# Fitting a helical minibinder to a universal stress protein

The surface at issue was a patch on a universal stress protein, built from three kinds of structure. Helices presented mostly hydrophobic side chains among several acidic ones, strands ran alongside them, and a loop offered exposed backbone groups. Across this patch lay a 65-residue minibinder with two helices.

Target sequence: MPPRILVPFDDSEPAHEALEYAFDLFPNGEFVSLTVVDTSTLPFIPNSASEDETQDQLEAVFGDIDHRLDVPETVAAERGVSIETHTRVGTPAQEIIDFAERDPIDHVVMGSRGRSGVKRILLGSVAEVVVRHSPVPVTVVR

Starting binder: SIEKLRVMIEILKVTLKKVMRKARKAMSKGGHNEEEEEEIKQMEKQIKVLEEMIEELEEKLKAEQ

Predicted structure:
């Protein structure tokens, strides 16, 4: 049976590189991308915001997220690769680990940093937590 | 798409919980001045908007299934 490869995706350059690397590393793999909408980055609604302002802020958030959710399928299609896509709302590291525990995932391939990572040491906080707690092998792509 | 509708509904539910928590905390404080009372009323209106948006998206989700 082909291996099922989980690729966490947040539309960062490291995530794009990890996705491409996964396709190369597992030429017969079944690919699964997971995009996590981070609850800590959801919009702050001021206490005094009107009904219209509240709705406008949420619709703007939806537009941004809608765009990001399509990217993994677009990248895979450009390479002639099939990919199964999933989205979760929550804490990125926790959602990645939970997904790997509940789905028959054989391997995680992920970037070393995410969207908010700065250039500093080799491993961002999400990758560090996933490496420590993943139920399956993890490849971190630099 | 169905997955995008589910994500939007979940985002609204998380946001609703956050606003409800803020409103509950504000109401539990003793002695509200006029500005604090107005903010509580506005947060209650925000809760209503969020609930209405969730209902609308849940209806769209049913129609797509």
């Amino acid at each position: 049976m082909p291996p099922r490869i989980l690729v966490p995706f947040d539309d960062s350059e490291p995530a794009h590189e990890a996705l491409e690397y996964a396709f190369d590393l597992f030429p017969n793999g079944e690919f699964v991308s997971l995009t996590v909408v981070d609850t800590s980055t959801l919009p702050f609604i001021p206490n005094s915001a009107s009904e219209d302002e509240t709705q406008d802020q949420l619709e703007a958030v939806f537009g941004d997220i809608d765009h990001r959710l399509d990217v993994p399928e677009t990248v895979a299609a450009e390479r002639g690769v099939s990919i199964e896509t999933h989205t979760r709302v929550g804490t990125p590291a926790q959602e990645i680990i939970d997904f790997a525990e509940r789905d028959p995932i054989d391997h995680v391939v992920m970037g070393s940093r995410g969207r908010s990572g700065v250039k500093r040491i080799l491993l961002g906080s999400v990758a560090e937590v996933v490496v420590r707690h993943s139920p399956v092998p993890v490849t971190v792509v630099r | 798409s169905i997955e995008k509708l589910r994500v939007m509904i979940e985002i609204l539910k998380v946001t609703l919980k956050k606003v409800m928590r803020k409103a509950r905390k504000a109401m539990s404080k003793g002695g509200h001045n006029e500005e604090e009372e107005e903010e509580i009323k506005q947060m209650e209106k925000q809760i209503k908007v969020l609930e209405e948006m969730i209902e609308e998206l849940e209806e769209k989700l049913k129609a797509e299934q």

Every structure and outcome here came from a model's prediction of the interface, and none from a laboratory experiment.

At the start, the binder's first helix ran from the target strand around Thr87, past Phe62 and Leu58, to the loop around Asn47. Its second helix met that same loop and the target helix carrying Glu51. Each step made two edits to the current lead and was judged against it. Edited residues always belong to the binder, and the partners they touch belong to the target.

## 1. M43Y and K45E

We began on the second helix, where Met43 rested against the target's Asn47 and Lys45 against its Glu51. With both edits, predicted affinity fell sharply. Tyr43 formed a hydrogen bond to Asn47, but Glu45 hardly reached Glu51, and the binder's Lys22 and Gln46 lost hydrogen bonds to the loop. The new bond apparently could not repay that disturbance.

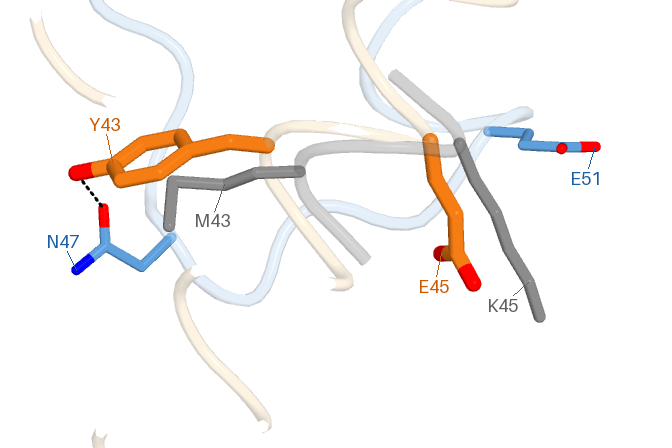
M43Y and K45E beside Asn47 and Glu51, with old side chains in gray, new ones in orange and target residues in blue. Throughout, dashed lines are the polar contacts of just the one model drawn; the text goes by what most predictions agree on, which may be fewer bonds.

## 2. K22Q and V49E

Lys22, on the first helix, hydrogen-bonded to the target's Asn47 and Ile45 backbone, while Val49, on the second, touched Glu51. Predicted affinity was much lower after these edits. Gln22 lay against Phe44 with neither bond, and Glu49 brought a negative charge close to Glu51. Lost bonds and repulsion could both have contributed.

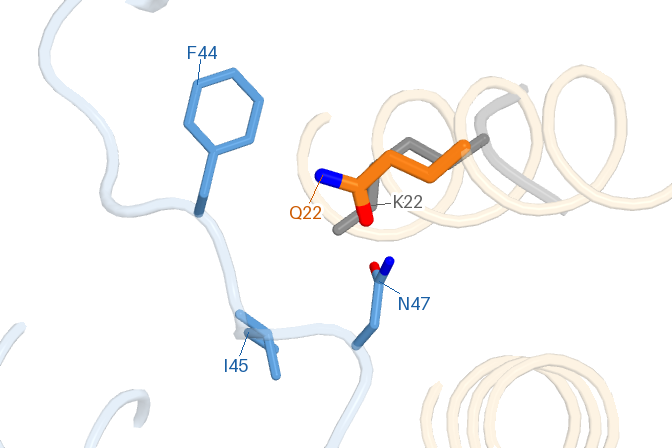
K22Q near the target's Phe44, Ile45 and Asn47.

## 3. E10D and L12F

On the first helix, Glu10 leaned on the target's Val89, and Leu12 bridged Leu58 and Phe62. This pair decreased predicted affinity. Asp10 still reached Val89, but Phe12 kept only Leu58, and the binder's Ile11 also lost Phe62. The rigid ring may have fitted poorly where a branched chain had been.

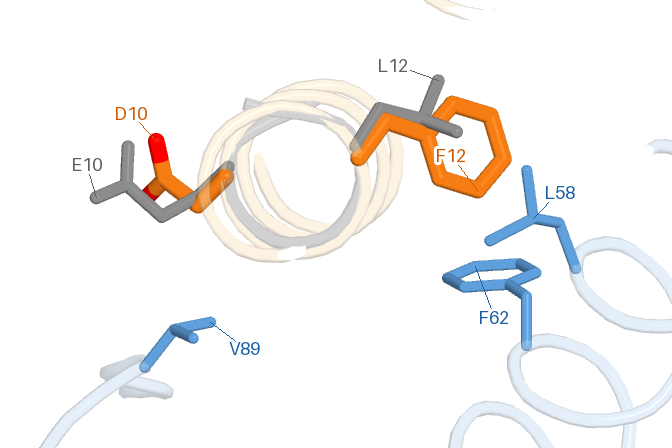
L12F and E10D with the target's Leu58, Phe62 and Val89.

## 4. V7L and K22E

Val7 sat against the target's strand residue Thr87, and Lys22 held the loop at Ile45 and Asn47. A large decrease in predicted affinity followed. Leu7 additionally reached Leu69, but Glu22 found no stable partner, and the binder lost Glu3's bond to the Thr87 backbone and Lys4's salt bridge to Asp70. The first helix seemed to have loosened at both ends.

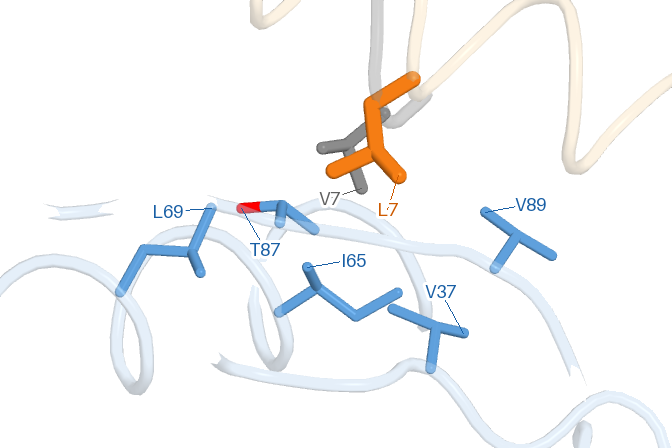
V7L among the target's Val37, Ile65, Leu69, Thr87 and Val89.

## 5. V7L and L12M

Here the edit at Val7, beside the target's Thr87, was paired with one at Leu12, which spanned Leu58 and Phe62. Predicted affinity came out far lower. Met12 retained only Phe62. Leu7 still touched Thr87, but the binder's Glu3 and Lys4 lost the same interactions as in step 4, suggesting that extra bulk at position 7 displaced this end of the helix.

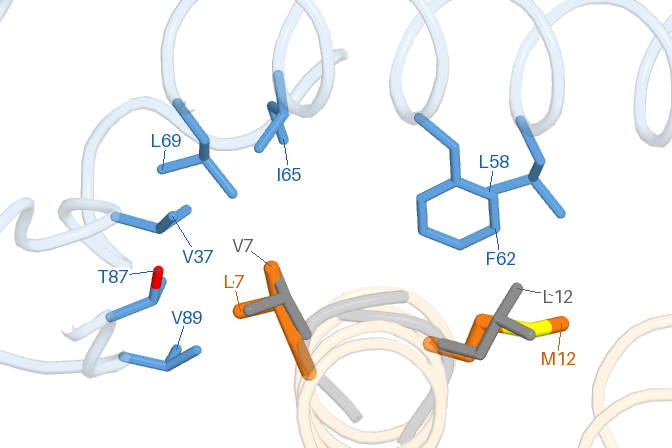
V7L and L12M with target residues including Leu58, Phe62 and Thr87.

## 6. E39D and V49L

Back on the second helix, Glu39 lay against the target's Asn47 and Val49 against Glu51. Predicted affinity increased, and this design became the current lead. Asp39 kept its partner, while Leu49 extended across Glu51, Thr54 and Gln55, although the binder's Met53 let go of Gln55. Leucine's longer reach plausibly covered more of the target helix, but the two edits were not tested separately.

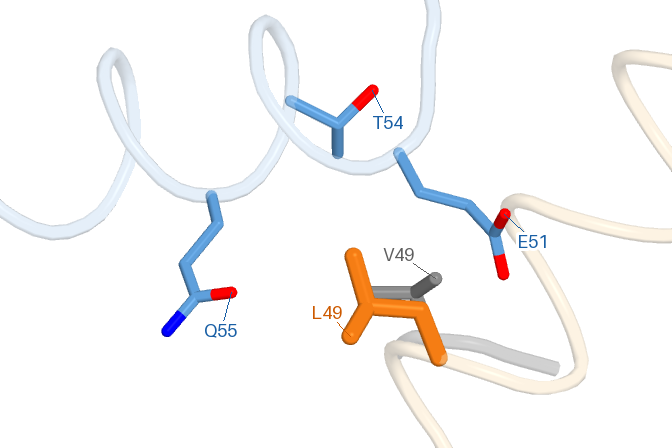
V49L against the target's Glu51, Thr54 and Gln55.

## 7. E3Q and Q46A

Glu3 hydrogen-bonded to the target backbone at Thr87, and Gln46 did so at Pro46, Asn47 and Ala49. Predicted affinity dropped steeply. The model could not place the binder reliably, so there were no new contacts to read. An alanine side chain cannot form hydrogen bonds, making the loss of Gln46's grip on the loop a reasonable suspect.

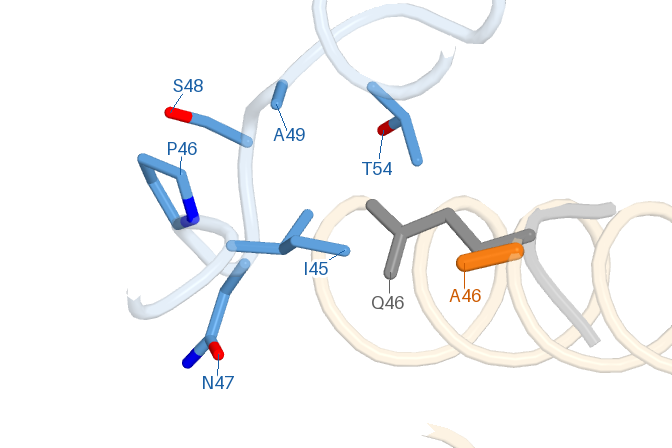
Q46A by the target loop from Ile45 to Ala49, with Thr54.

## 8. Q42L and K45Y

The binder's Gln42 touched the target's Ser48 and Ala49, bonding to the latter's backbone, while Lys45 lay beside Glu51. The result was a much lower predicted affinity. Leu42 kept only Ser48, and Tyr45 made no lasting contact. This polar edge probably suited an amide and an amine better than larger nonpolar surfaces.

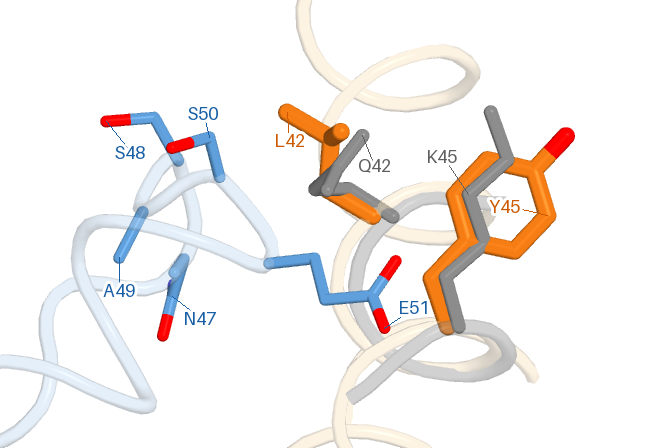
Q42L and K45Y along the target from Asn47 to Glu51.

## 9. E3Q and I11L

Glu3 bonded to the target's Thr87 backbone, and Ile11 nestled among Val37, Leu42, Phe62 and Ile65. Editing both lowered predicted affinity. Gln3 bonded to the Thr87 side chain instead, and Leu11 kept its neighbors while adding Val89. Farther away, the binder's Gln42 lost its bond to Ala49. These modest shifts did not clearly explain the decrease.

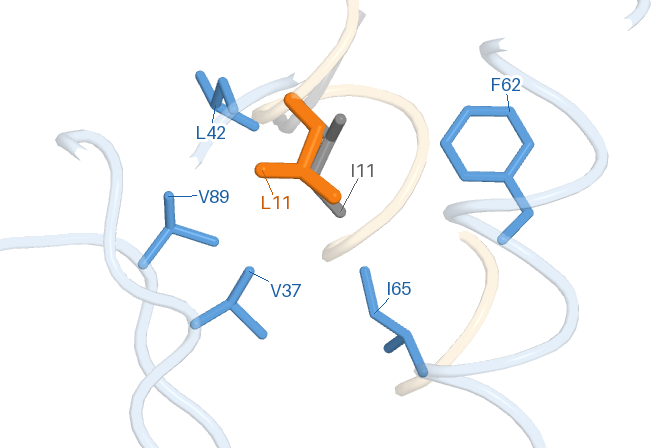
I11L among the target's Val37, Leu42, Phe62, Ile65 and Val89.

## 10. L12A and D39G

Leu12 covered the target's Leu58 and Phe62, and Asp39 touched Asn47. With these edits, predicted affinity decreased greatly. Ala12 had no persistent partner and Gly39 only grazed Asn47, though the binder's Thr15 settled against Leu58. Alanine likely left hydrophobic surface uncovered, and the flexible glycine may have weakened the second helix.

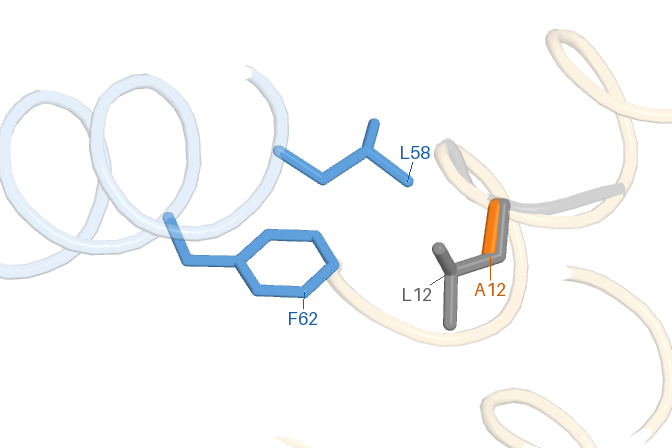
L12A opposite the target's Leu58 and Phe62.

## 11. E3K and D39E

This step reversed the charge of Glu3, which bonded to the target's Thr87 backbone, and returned Asp39, beside Asn47, to glutamate. Predicted affinity was essentially unchanged, and the current lead stayed. Lys3 bonded to Thr85, Glu39 kept Asn47, and the binder's Ile11 picked up Val61. Both edited positions appeared to accept another polar residue, unless their effects cancelled.

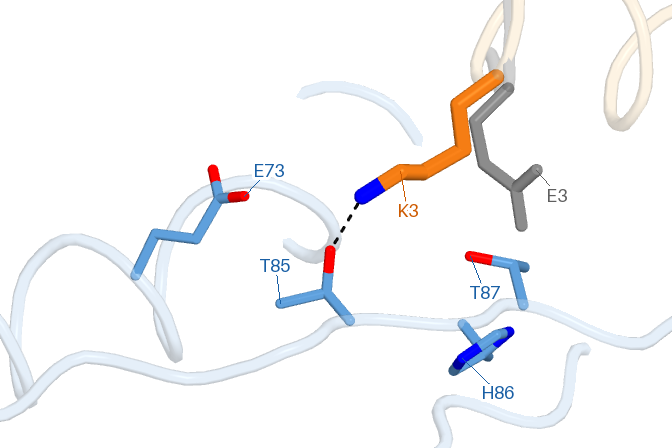
E3K near the target's Glu73, Thr85, His86 and Thr87.

## 12. Q46N and L49T

Gln46 bonded to the target backbone at Pro46, Asn47 and Ala49, while Leu49 spread over Glu51, Thr54 and Gln55. Predicted affinity was lower for this pair. Asn46 kept Ala49 and found a bond to Thr54 but lost the rest, and Thr49 merely brushed Glu51. Both replacements were probably too short to do their predecessors' work.

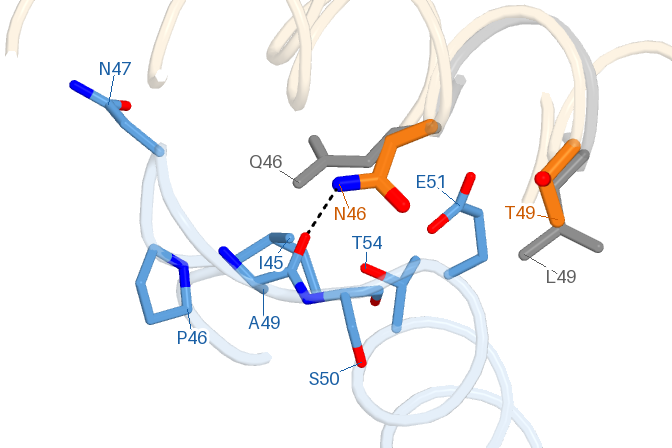
Q46N and L49T with target residues including Pro46, Asn47, Ala49, Glu51 and Thr54.

## 13. K4M and Q46M

Lys4 formed salt bridges with the target's Asp66 and Asp70 and touched Leu69, while Gln46 held the loop backbone. Predicted affinity suffered a large decrease. No trustworthy binding arrangement emerged, leaving the cause uncertain. Methionine resembles glutamine in length but lacks its amide, so the outcome fitted a need for hydrogen bonding at position 46.

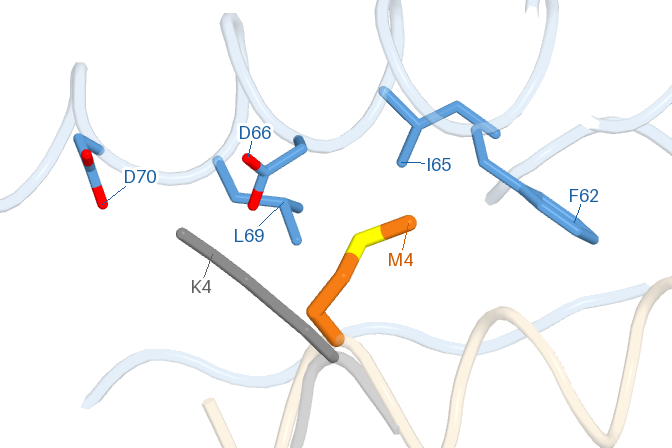
K4M near the target's Phe62, Ile65, Asp66, Leu69 and Asp70.

## 14. M8L and M43T

Met8 rested on the target's Phe62, and Met43 on Asn47. Replacing them left predicted affinity far lower. Leu8 preserved its contact, but Thr43 scarcely met Asn47, and the binder's Gln42 and Gln46 lost their backbone bonds to Ala49 and Asn47, respectively. Met43 may have helped seat the loop for its neighbors.

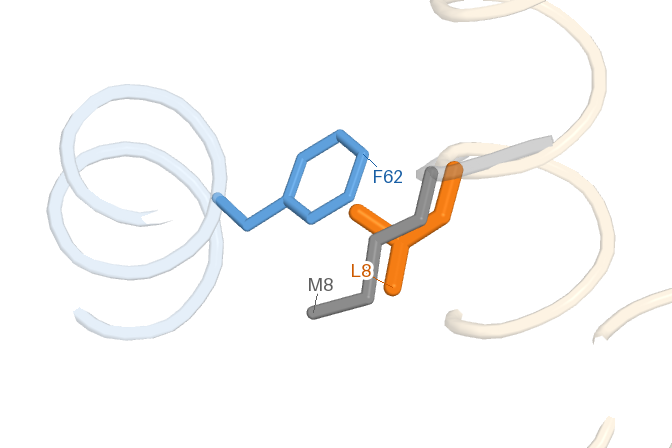
M8L beside the target's Phe62.

## 15. K22Y and K45E

Lys22 bonded to the target's Ile45 backbone and Asn47, and Lys45 flanked Glu51. Predicted affinity decreased markedly. Tyr22 made only glancing contact with Asn47, Glu45 set like charges side by side at Glu51, and the binder's Gln42 and Gln46 each weakened their hold on the loop. Neither replacement seemed able to stand in for lysine's flexible, positively charged arm.

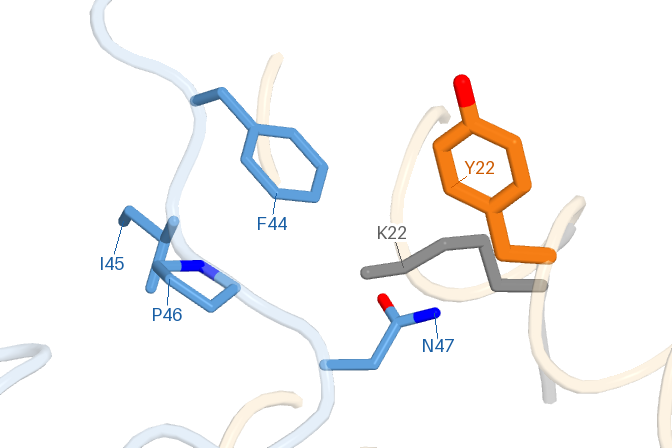
K22Y by the target's Phe44, Ile45, Pro46 and Asn47.

## 16. I11V and T15K

Ile11 sat among the target's Val37, Leu42, Phe62 and Ile65, whereas Thr15 only skimmed Ile45 and Leu58. These edits brought a much lower predicted affinity. The complex was too uncertain for its contacts to be interpreted. One possibility is that Lys15 forced a long, charged side chain into hydrophobic surroundings.

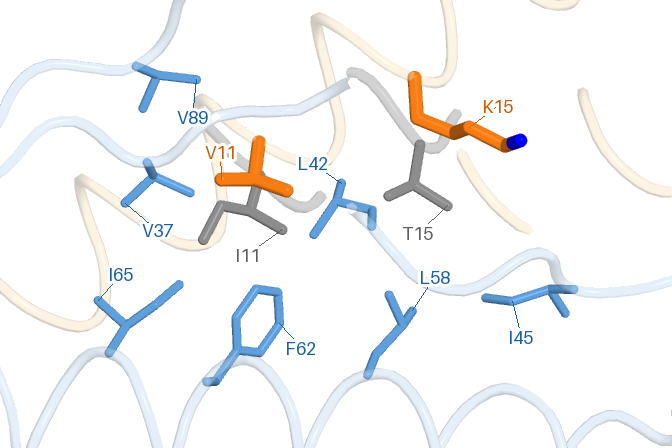
I11V and T15K with target residues including Leu42, Ile45, Leu58 and Phe62.

## 17. K4L and V7A

Lys4 touched the target's Leu69 and paired with Asp66 and Asp70, while Val7 lay against Thr87. Predicted affinity was higher, and both edits passed into the current lead. Leu4 gave up the salt bridges and lay against Ile65, Asp66 and Leu69, and Ala7 kept Thr87. Hydrophobic contact may have outweighed exposed charge pairs, with the smaller alanine letting the helix settle closer.

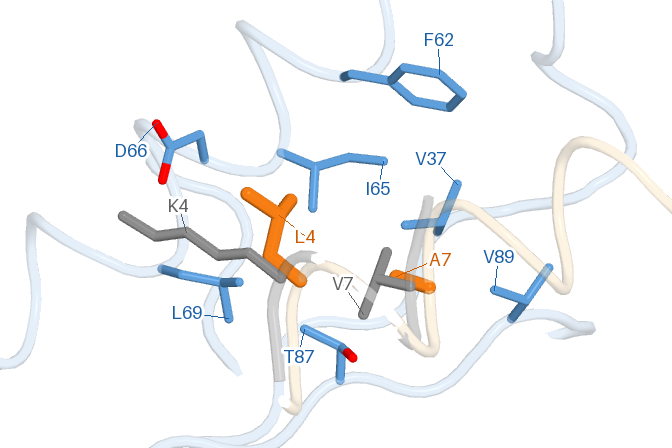
K4L and V7A with target residues including Ile65, Asp66, Leu69 and Thr87.

## 18. L4F and L12F

Leu4 now met the target's Ile65, Asp66 and Leu69, and Leu12 still bridged Leu58 and Phe62. The two aromatic edits decreased predicted affinity. Phe4 added Phe62, and the binder's Glu3 gained interactions with His86 and Arg88. However, binder positions 11 and 12 both lost Phe62, as in step 3, and Gln42 released Ala49. That repetition cast suspicion on Phe12.

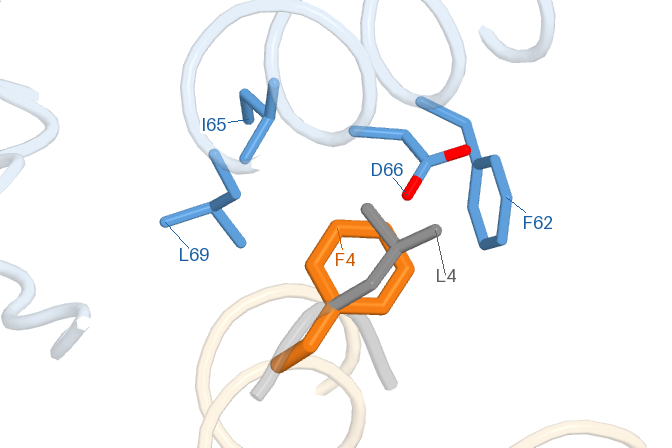
L4F among the target's Phe62, Ile65, Asp66 and Leu69.

## 19. I11V and K18R

Ile11 by now contacted the target's Val37, Leu42, Phe62 and Val89, while Lys18 lay only loosely near Thr39 and Leu42. Predicted affinity increased, giving a new current lead. Val11 lost Val37 but kept the others, and Arg18 hydrogen-bonded to the Thr39 backbone. The binder's Ala7 reached Ile65 and its Thr15 reached Leu58, suggesting a snugger fit. Valine's acceptance here also pointed to T15K as the likelier problem in step 16.

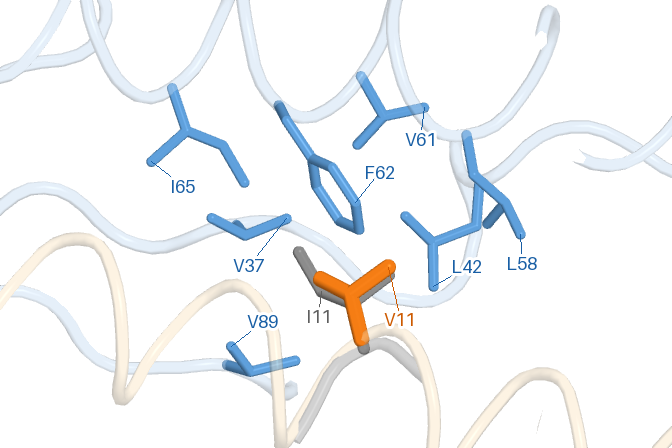
I11V among target residues including Val37, Leu42, Phe62 and Val89.

## The resulting design

The best design was the one from step 19, carrying K4L, V7A, I11V, K18R, E39D and V49L. Its predicted affinity was far higher than the starting binder's, and its interface was modelled with confidence.

Final binder: SIELLRAMIEVLKVTLKRVMRKARKAMSKGGHNEEEEEDIKQMEKQIKLLEEMIEELEEKLKAEQ

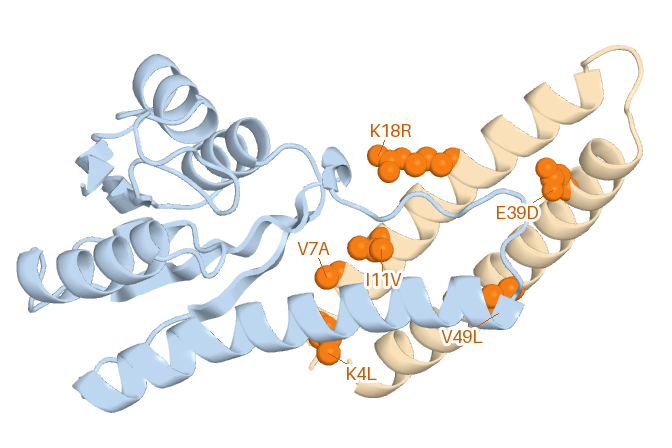
The final complex, with the target in pale blue, the binder in pale orange and side chains that differ from the start as orange spheres.

## What this target wanted from a binder

Because edits came in pairs, preferences at single positions remain inferences. Along the first helix, the predictions favored compact hydrophobic side chains. The binder's Leu4, Ala7, Met8, Val11 and Leu12 covered the target patch around Leu42, Leu58, Phe62, Ile65 and Leu69. Position 7 did best when small, and no replacement for Leu12 appeared in an improved design. On the second helix, Leu49 supplied the reach to cover the target's Glu51 and Thr54.

Around the target loop, the predictions favored long side chains that donate hydrogen bonds. The binder's Arg18, Lys22, Gln42 and Gln46 all engaged target backbone, with Met43 resting against Asn47 and Lys45 beside Glu51. Binder positions 3 and 39 appeared to allow some choice among charged residues.

The predictions argued against extra bulk at binder positions 7 and 12, alanine at 12, lysine at 15, and acidic residues at 45 or 49, facing the target's Glu51. They also consistently disfavored designs that replaced Lys22 or Gln46, the binder's main holds on the loop.